# Design review: a nanobody against hydrogenase maturation factor HypA

The target is the bacterial hydrogenase maturation factor HypA.

Target sequence: MHELGVVMEVIKVVEKAMKDNDLQQVEKIVLQIGEISSMIPRYILQCFPAAVEGTCLEDTELAIEILPANALCKDCRKVYPAVPTKGVCPHCGSENKELLGGREFNIKEIVAC

Starting nanobody, numbered sequentially rather than by an antibody scheme: EVQLVESGGGLVQPGGSLTLSCAASGFTFYFQITAWYRQAPGKKRELVAFILDDDHPDYMDSVKGRFTISRDNAKNSVYLQMNSLRAEDTAVYYCAAPNDDKPRRSWGQGTLVTVSS

All structures and binding outcomes here are computational predictions, and none has been measured.

## p.Arg104His

The CDR3 mutation p.Arg104His is computed to be unfavorable relative to the starting design, which remains the parent. Arg104 only grazes target Glu58, and the histidine design cannot be placed reliably. So light a contact does not explain the result, although losing positive charge near an acidic residue may contribute.

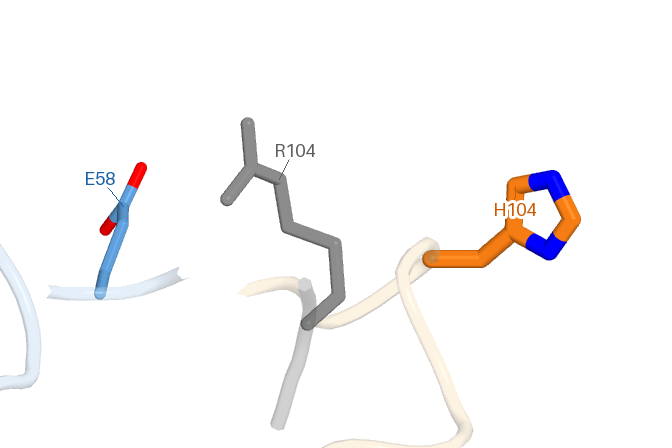
Close-up of p.Arg104His near target Glu58, overlaid on the parent's pose, with the old side chain gray, the new one orange and the target residue blue. These views use one predicted model apiece and draw its polar contacts as dashes; the text follows the consensus of the predictions, so the two can differ.

## p.Leu52Glu

With p.Leu52Glu in CDR2, computed binding goes down. Leu52 rests against target Tyr43 and Gln46, while the glutamate design has no dependable pose. A likely cause is the cost of partly burying a carboxylate where a nonpolar side chain covers the target's helix.

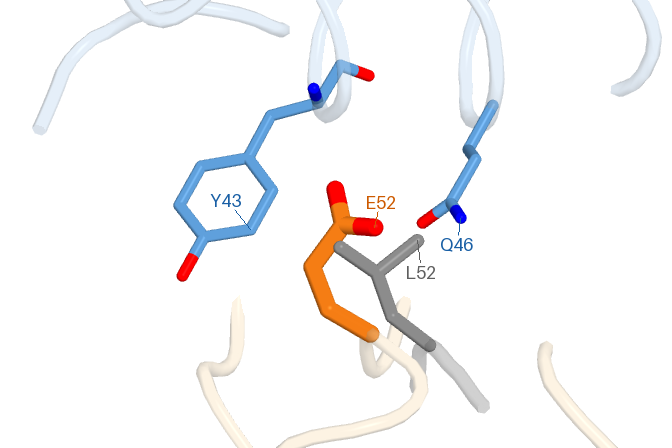
The p.Leu52Glu site with target Tyr43 and Gln46.

## p.Asp55Gly

The design with p.Asp55Gly, also in CDR2, outperforms the parent in silico and replaces it. Neither residue makes a persistent contact with HypA, but the neighbors adjust. The backbone of binder Asp53 gains a hydrogen bond to target Gln46, binder Phe50 trades target Leu4 for Gln46 and Ala50, and binder His56 leaves target Tyr43. The benefit appears indirect, perhaps because glycine allows the loop a backbone shape that aspartate resists.

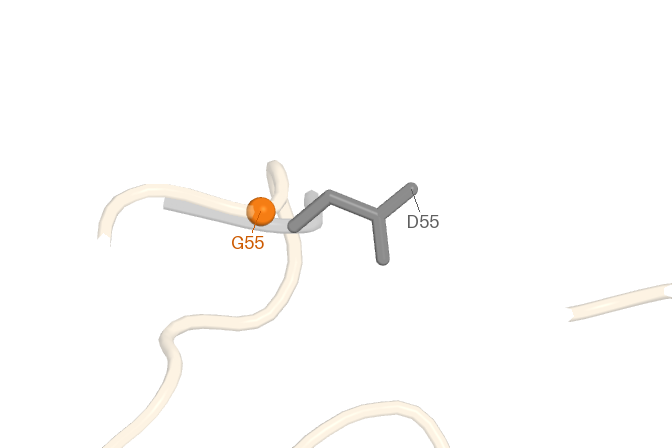
The p.Asp55Gly site, with no target residue near enough to draw.

## p.Arg104Ser

On the Gly55 parent, p.Arg104Ser is computed to be unfavorable. In this parent, binder Arg104 forms salt bridges with target Glu53 and Asp59 and a hydrogen bond to the backbone of Glu58. The serine design yields no trustworthy complex, but a short, neutral side chain would be unable to replace those charge pairs.

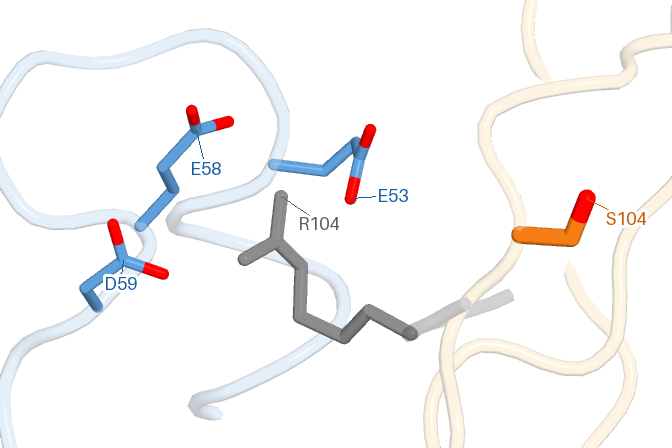
Overlay of p.Arg104Ser on the parent's pose, with target Glu53, Glu58 and Asp59.

## p.Arg104Tyr

The p.Arg104Tyr design underperforms in silico. It gives up the same salt bridges to target Glu53 and Asp59, and its own placement is uncertain. Since histidine, serine and tyrosine all fall short despite their different sizes, this acidic patch probably prefers a positive charge.

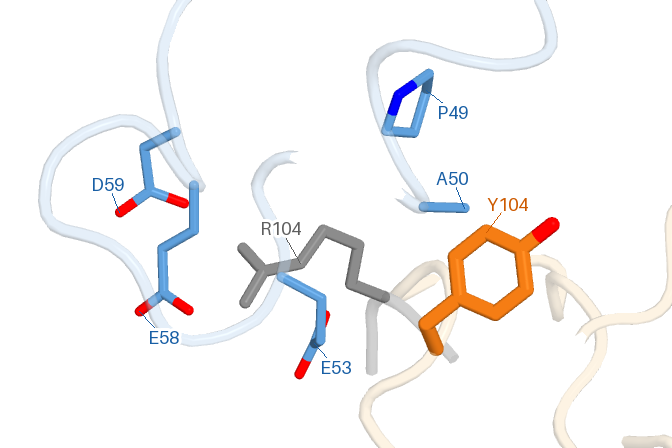
Overlay of p.Arg104Tyr on the parent's pose, with target Pro49, Ala50, Glu53, Glu58 and Asp59.

## p.Asp58Tyr

Computed binding goes down with p.Asp58Tyr in CDR2. Asp58 touches target Leu4 and hydrogen-bonds to its backbone, but also lies near the like charge of target Glu3. Tyrosine removes that repulsion, yet the model finds no convincing pose for the design. The ring may be too bulky for the space beside HypA's N-terminus.

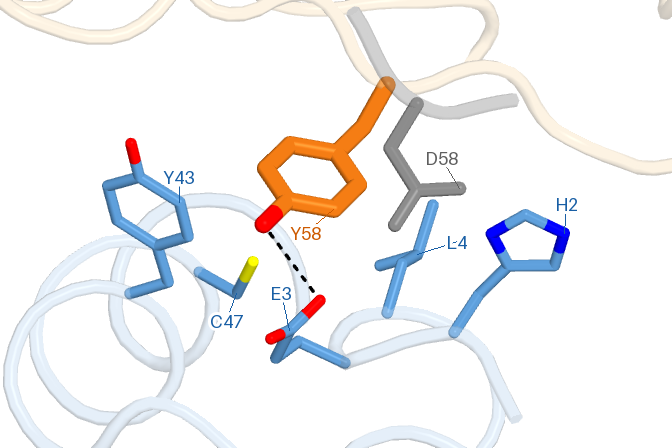
The p.Asp58Tyr site with target His2, Glu3, Leu4, Tyr43 and Cys47.

## p.Arg105Phe

The CDR3 mutation p.Arg105Phe is computed to be favorable and joins Gly55 in the parent. Arg105 lies against target Ala50 and Glu53 without forming a salt bridge. Phe105 keeps both contacts and adds target Pro49. Proline and alanine present a nonpolar helix face, which plausibly suits an aromatic ring better than a charged group.

Meanwhile, the earlier CDR2 adjustments reverse. Binder Phe50 returns from target Gln46 and Ala50 to Leu4, binder His56 regains target Tyr43, and binder Asp53 loses its backbone hydrogen bond to Gln46.

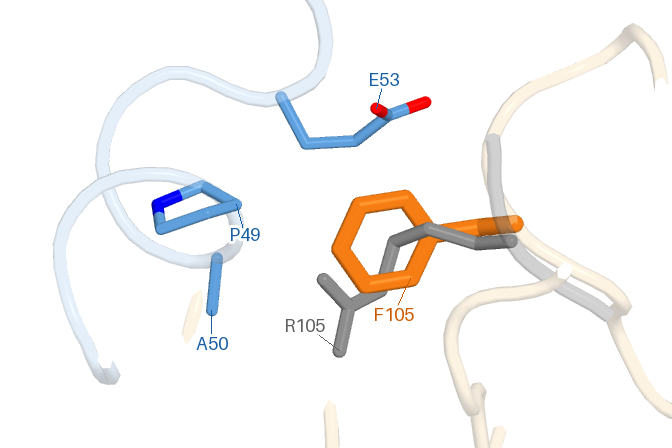
The p.Arg105Phe site with target Pro49, Ala50 and Glu53.

## p.Phe31Thr + p.His56Tyr

Together, p.Phe31Thr + p.His56Tyr underperform the parent in silico. Position 31 in CDR1 has no lasting contact with HypA as either residue. In CDR2, His56 touches target Met1 and Tyr43, whereas Tyr56 keeps Tyr43, loses Met1 and hydrogen-bonds to target Glu3. The new bond does not bring a net gain, and either mutation could be responsible for the decline.

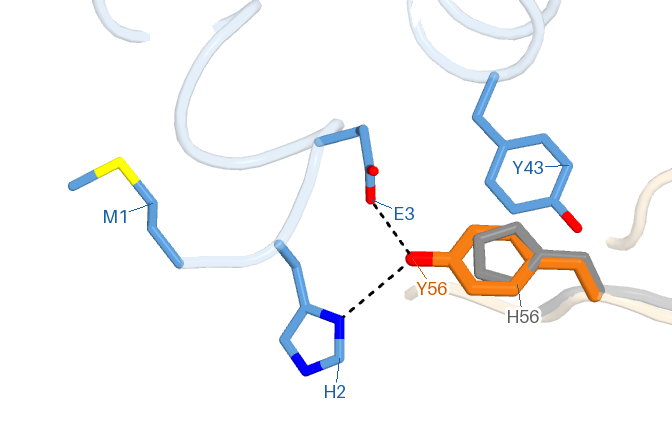
The p.His56Tyr site with target Met1, His2, Glu3 and Tyr43.

## p.Phe50Trp

With p.Phe50Trp in CDR2, computed binding goes down sharply. Phe50 fits against target Leu4 and Cys47, and the tryptophan design cannot be positioned with confidence. Both side chains are aromatic, so the result suggests a snug hydrophobic site with too little room for an indole.

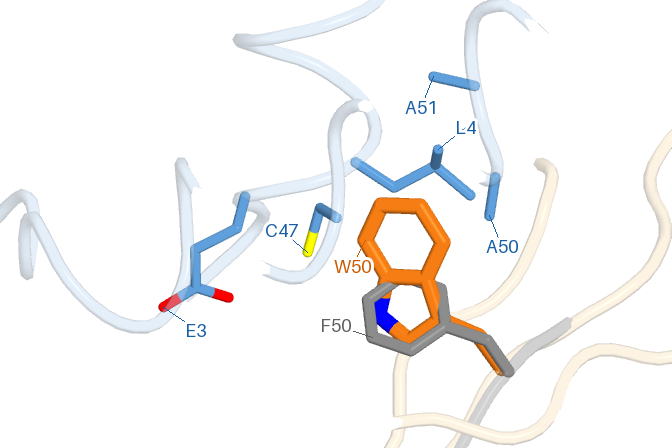
The p.Phe50Trp site with target Glu3, Leu4, Cys47, Ala50 and Ala51.

## p.Asp58Ser + p.Arg104Lys

Computed binding goes up with p.Asp58Ser + p.Arg104Lys, and both mutations pass into the parent. Ser58 hydrogen-bonds to the backbone of target Met1 instead of Leu4 and puts no negative charge beside Glu3. Lys104 exchanges the arginine's remaining salt bridge, to target Asp59, for packing and a backbone-to-backbone hydrogen bond with Glu58.

Elsewhere, binder Ile33 gains contact with target Gln46, binder Phe50 reaches target Met1, and framework Arg45 forms a salt bridge with target Glu53. Framework Tyr37 loses its hydrogen bond to the target's Ala50 backbone, and framework Leu47 and Met60 leave target Leu4. Relief of charge repulsion is a plausible explanation, but this design alone cannot separate the two mutations.

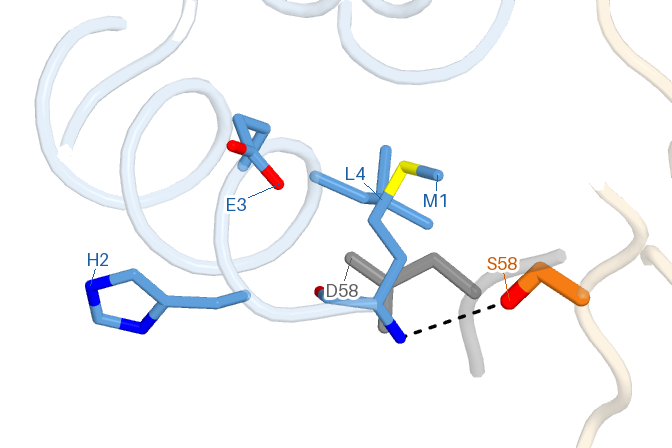
The p.Asp58Ser site with target Met1, His2, Glu3 and Leu4.

## p.Ser58Asp

The reversion p.Ser58Asp, which leaves Lys104 in place, is computed to be strongly unfavorable. Asp58 again bonds to the backbone of target Leu4 and sits near Glu3. Binder Tyr37 recovers its hydrogen bond, but the binder's Arg45 salt bridge disappears, as does the packing of its Ile33 and Asp53 against target Gln46.

This comparison isolates position 58 and favors serine in the Lys104 background. Taken with the tyrosine result, it suggests that the side chain should be both small and uncharged.

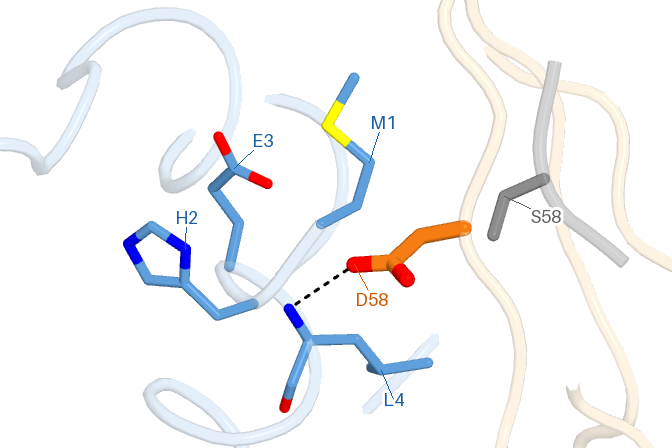
The p.Ser58Asp site with target Met1, His2, Glu3 and Leu4.

## p.Pro103Arg

The CDR3 mutation p.Pro103Arg underperforms in silico by a wide margin. Pro103 nestles among target Phe48, Pro49 and Val52 on the helix and Glu58, Asp59 and Thr60 on the following loop. Arg103 offers only a hydrogen bond to the Asp59 backbone. Binder Lys104 also loses its hold on target Glu58, and binder Ser58 its bond to Met1, although the framework Tyr37 bond returns. Despite the nearby acids, this site seems to reward compact shape over positive charge.

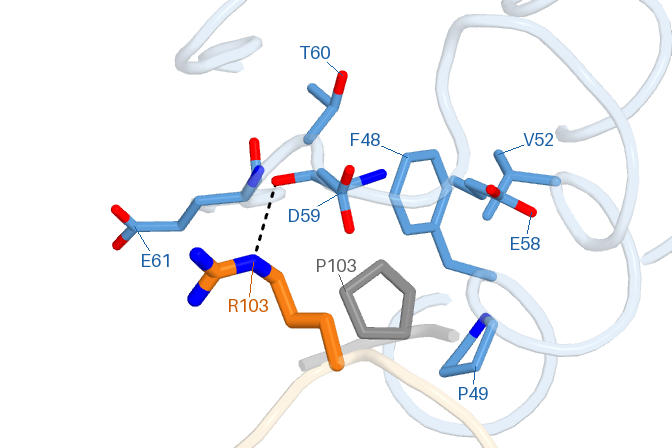
The p.Pro103Arg site with target Phe48, Pro49, Val52 and Glu58 through Glu61.

## p.Pro103Ala

Computed binding goes down with p.Pro103Ala. Alanine still touches target Phe48 and Pro49 but no longer reaches Val52 or the loop from Glu58 to Thr60. Its methyl group apparently fills only part of the space occupied by the proline ring, and CDR3 may also lose useful rigidity.

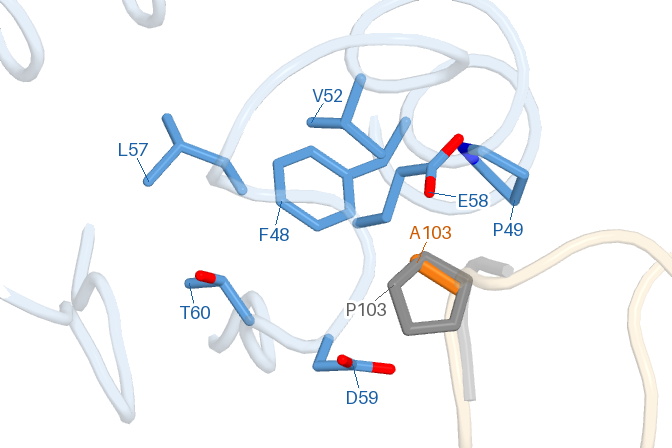
The p.Pro103Ala site with target Phe48, Pro49, Val52 and Leu57 through Thr60.

## p.Pro98Leu + p.Lys104Asn

The CDR3 pair p.Pro98Leu + p.Lys104Asn is computed to be highly unfavorable. In the parent, Pro98 touches target Pro49 and Lys104 engages target Glu58. The new design's pose is too uncertain to interpret. Removing the proline could reshape the loop, and losing the charge fits the earlier results at 104, but neither effect is isolated.

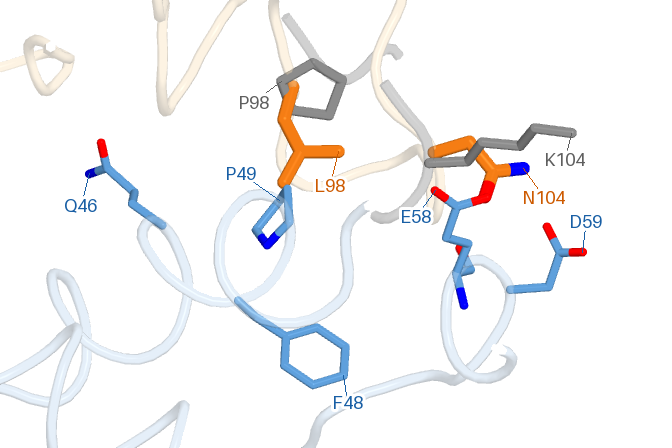
Overlay of p.Pro98Leu + p.Lys104Asn on the parent's pose, with target Gln46, Phe48, Pro49, Glu58 and Asp59.

## p.Phe105Ile

With p.Phe105Ile, computed binding goes down steeply. Phe105 spans target Pro49, Ala50 and Glu53, while no reliable complex emerges for isoleucine. Hydrophobicity alone therefore seems insufficient: a shorter, beta-branched side chain probably cannot cover this surface as a flat ring does.

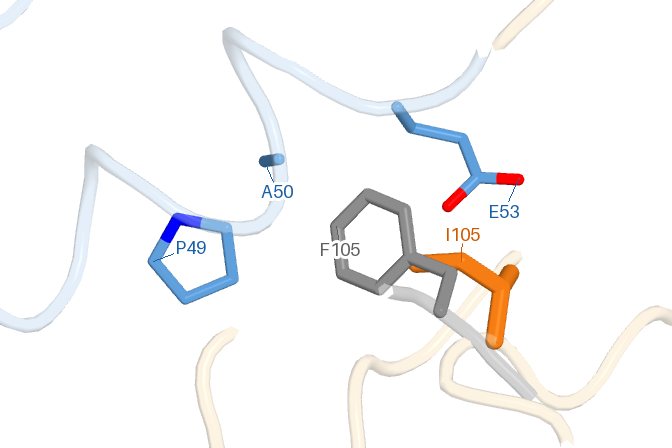
The p.Phe105Ile site with target Pro49, Ala50 and Glu53.

## p.Asp53Tyr + p.Ser58Asp

The CDR2 combination p.Asp53Tyr + p.Ser58Asp greatly underperforms in silico. Binder Asp53 forms a salt bridge with target Arg42 and hydrogen-bonds to Gln46 through both side chain and backbone, whereas Tyr53 holds no stable contact. Asp58 bonds to the backbone of target Glu3 and Leu4, again near the Glu3 carboxylate.

The pose shifts as well. Binder Ile33 leaves target Gln46, and binder Phe50 and Leu52 leave Met1, while binder Tyr37, Leu47 and His56 pick up target Ala50, Leu4 and Glu3, respectively. Because p.Ser58Asp alone is already very costly, the share due to p.Asp53Tyr is unknown.

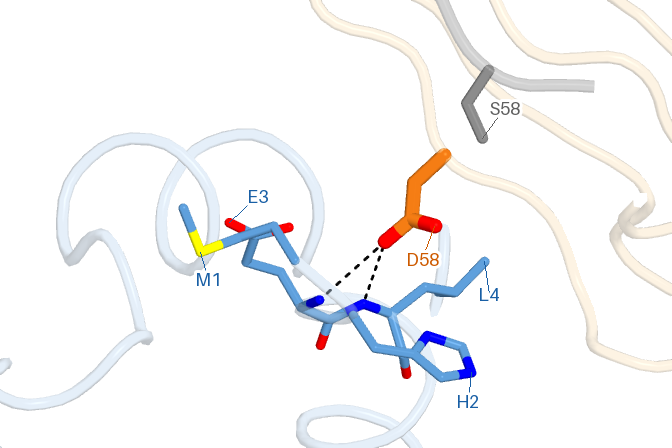
The p.Ser58Asp site in this pair, with target Met1, His2, Glu3 and Leu4.

## p.Leu52Ile + p.Pro103Tyr

Computed binding goes down markedly for p.Leu52Ile + p.Pro103Tyr. Ile52 keeps target Tyr43 and Gln46 but loses Met1. Tyr103 keeps target Phe48 and Pro49 and reaches Glu61, giving up Val52 and Glu58 through Thr60, and binder Lys104 detaches from Glu58. The resemblance to p.Pro103Arg suggests that bulk at 103 disturbs the loop, though position 52 may contribute too.

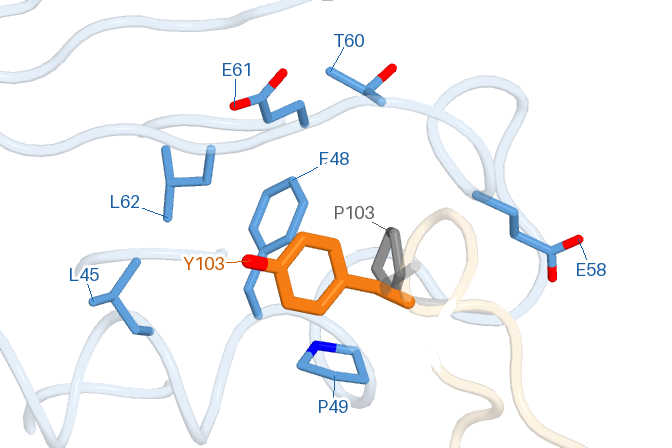
The p.Pro103Tyr site with target residues including Phe48, Pro49, Glu58, Thr60 and Glu61.

## p.Asp53Ile + p.Pro103Arg

The design with p.Asp53Ile + p.Pro103Arg is computed to be very unfavorable. It has no well-defined pose. Isoleucine cannot reproduce the aspartate's polar side-chain contacts with target Arg42 and Gln46, and the proline between HypA's helix and loop is gone. Since p.Pro103Arg causes a large decline by itself, the cost of p.Asp53Ile remains unresolved.

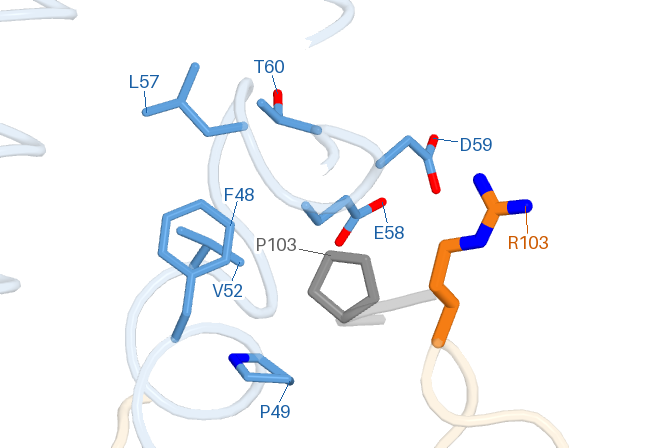
The p.Pro103Arg site in this pair, with target Phe48, Pro49, Val52 and Leu57 through Thr60.

## p.Asp55Gly + p.Asp58Ser + p.Arg104Lys + p.Arg105Phe

The best design carries these four mutations. It far outperforms the starting nanobody in silico, and its interface is predicted with moderate confidence.

Final sequence: EVQLVESGGGLVQPGGSLTLSCAASGFTFYFQITAWYRQAPGKKRELVAFILDDGHPSYMDSVKGRFTISRDNAKNSVYLQMNSLRAEDTAVYYCAAPNDDKPKFSWGQGTLVTVSS

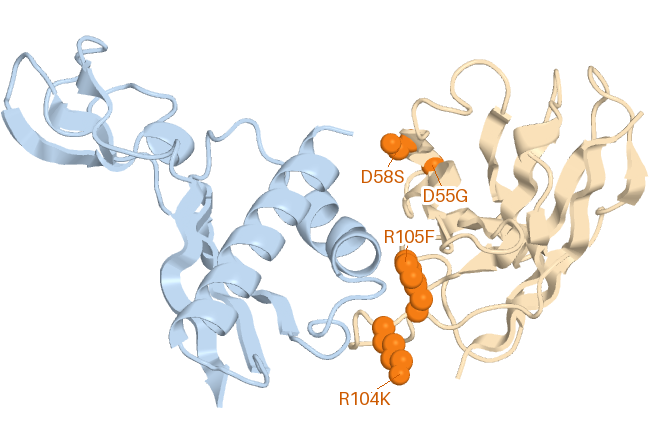
The whole final complex, with HypA pale blue, the nanobody pale orange and the side chains that differ from the start as orange spheres.

## What the predictions favor against HypA

The predictions favor a binder that covers the target's helix from Arg42 to Val52, with CDR2 extending to the N-terminus and CDR3 to the acidic loop.

In CDR3, they favor proline at 103, fitted between helix and loop, and phenylalanine at 105 across target Pro49, Ala50 and Glu53. Position 104 appears to need a positive side chain, although lysine is not shown to be better than arginine.

In CDR2, they favor Phe50 against target Met1, Leu4 and Cys47, Leu52 against Met1, Tyr43 and Gln46, glycine at 55, and a small, neutral serine at 58. Binder Asp53 and Asp54 both pair with target Arg42 and are reasonable to keep, though neither is tested alone. The same caution applies to the supporting contacts: binder Ile33 and Pro98 on target Pro49, binder His56 on Met1 and Tyr43, and framework Arg45 and Trp107 on target Glu53.

The largest computed penalties from single mutations come from tryptophan at 50, aspartate at 58, arginine at 103 and isoleucine at 105. The predictions also disfavor glutamate at 52, tyrosine at 58, alanine at 103, and histidine, serine or tyrosine at 104.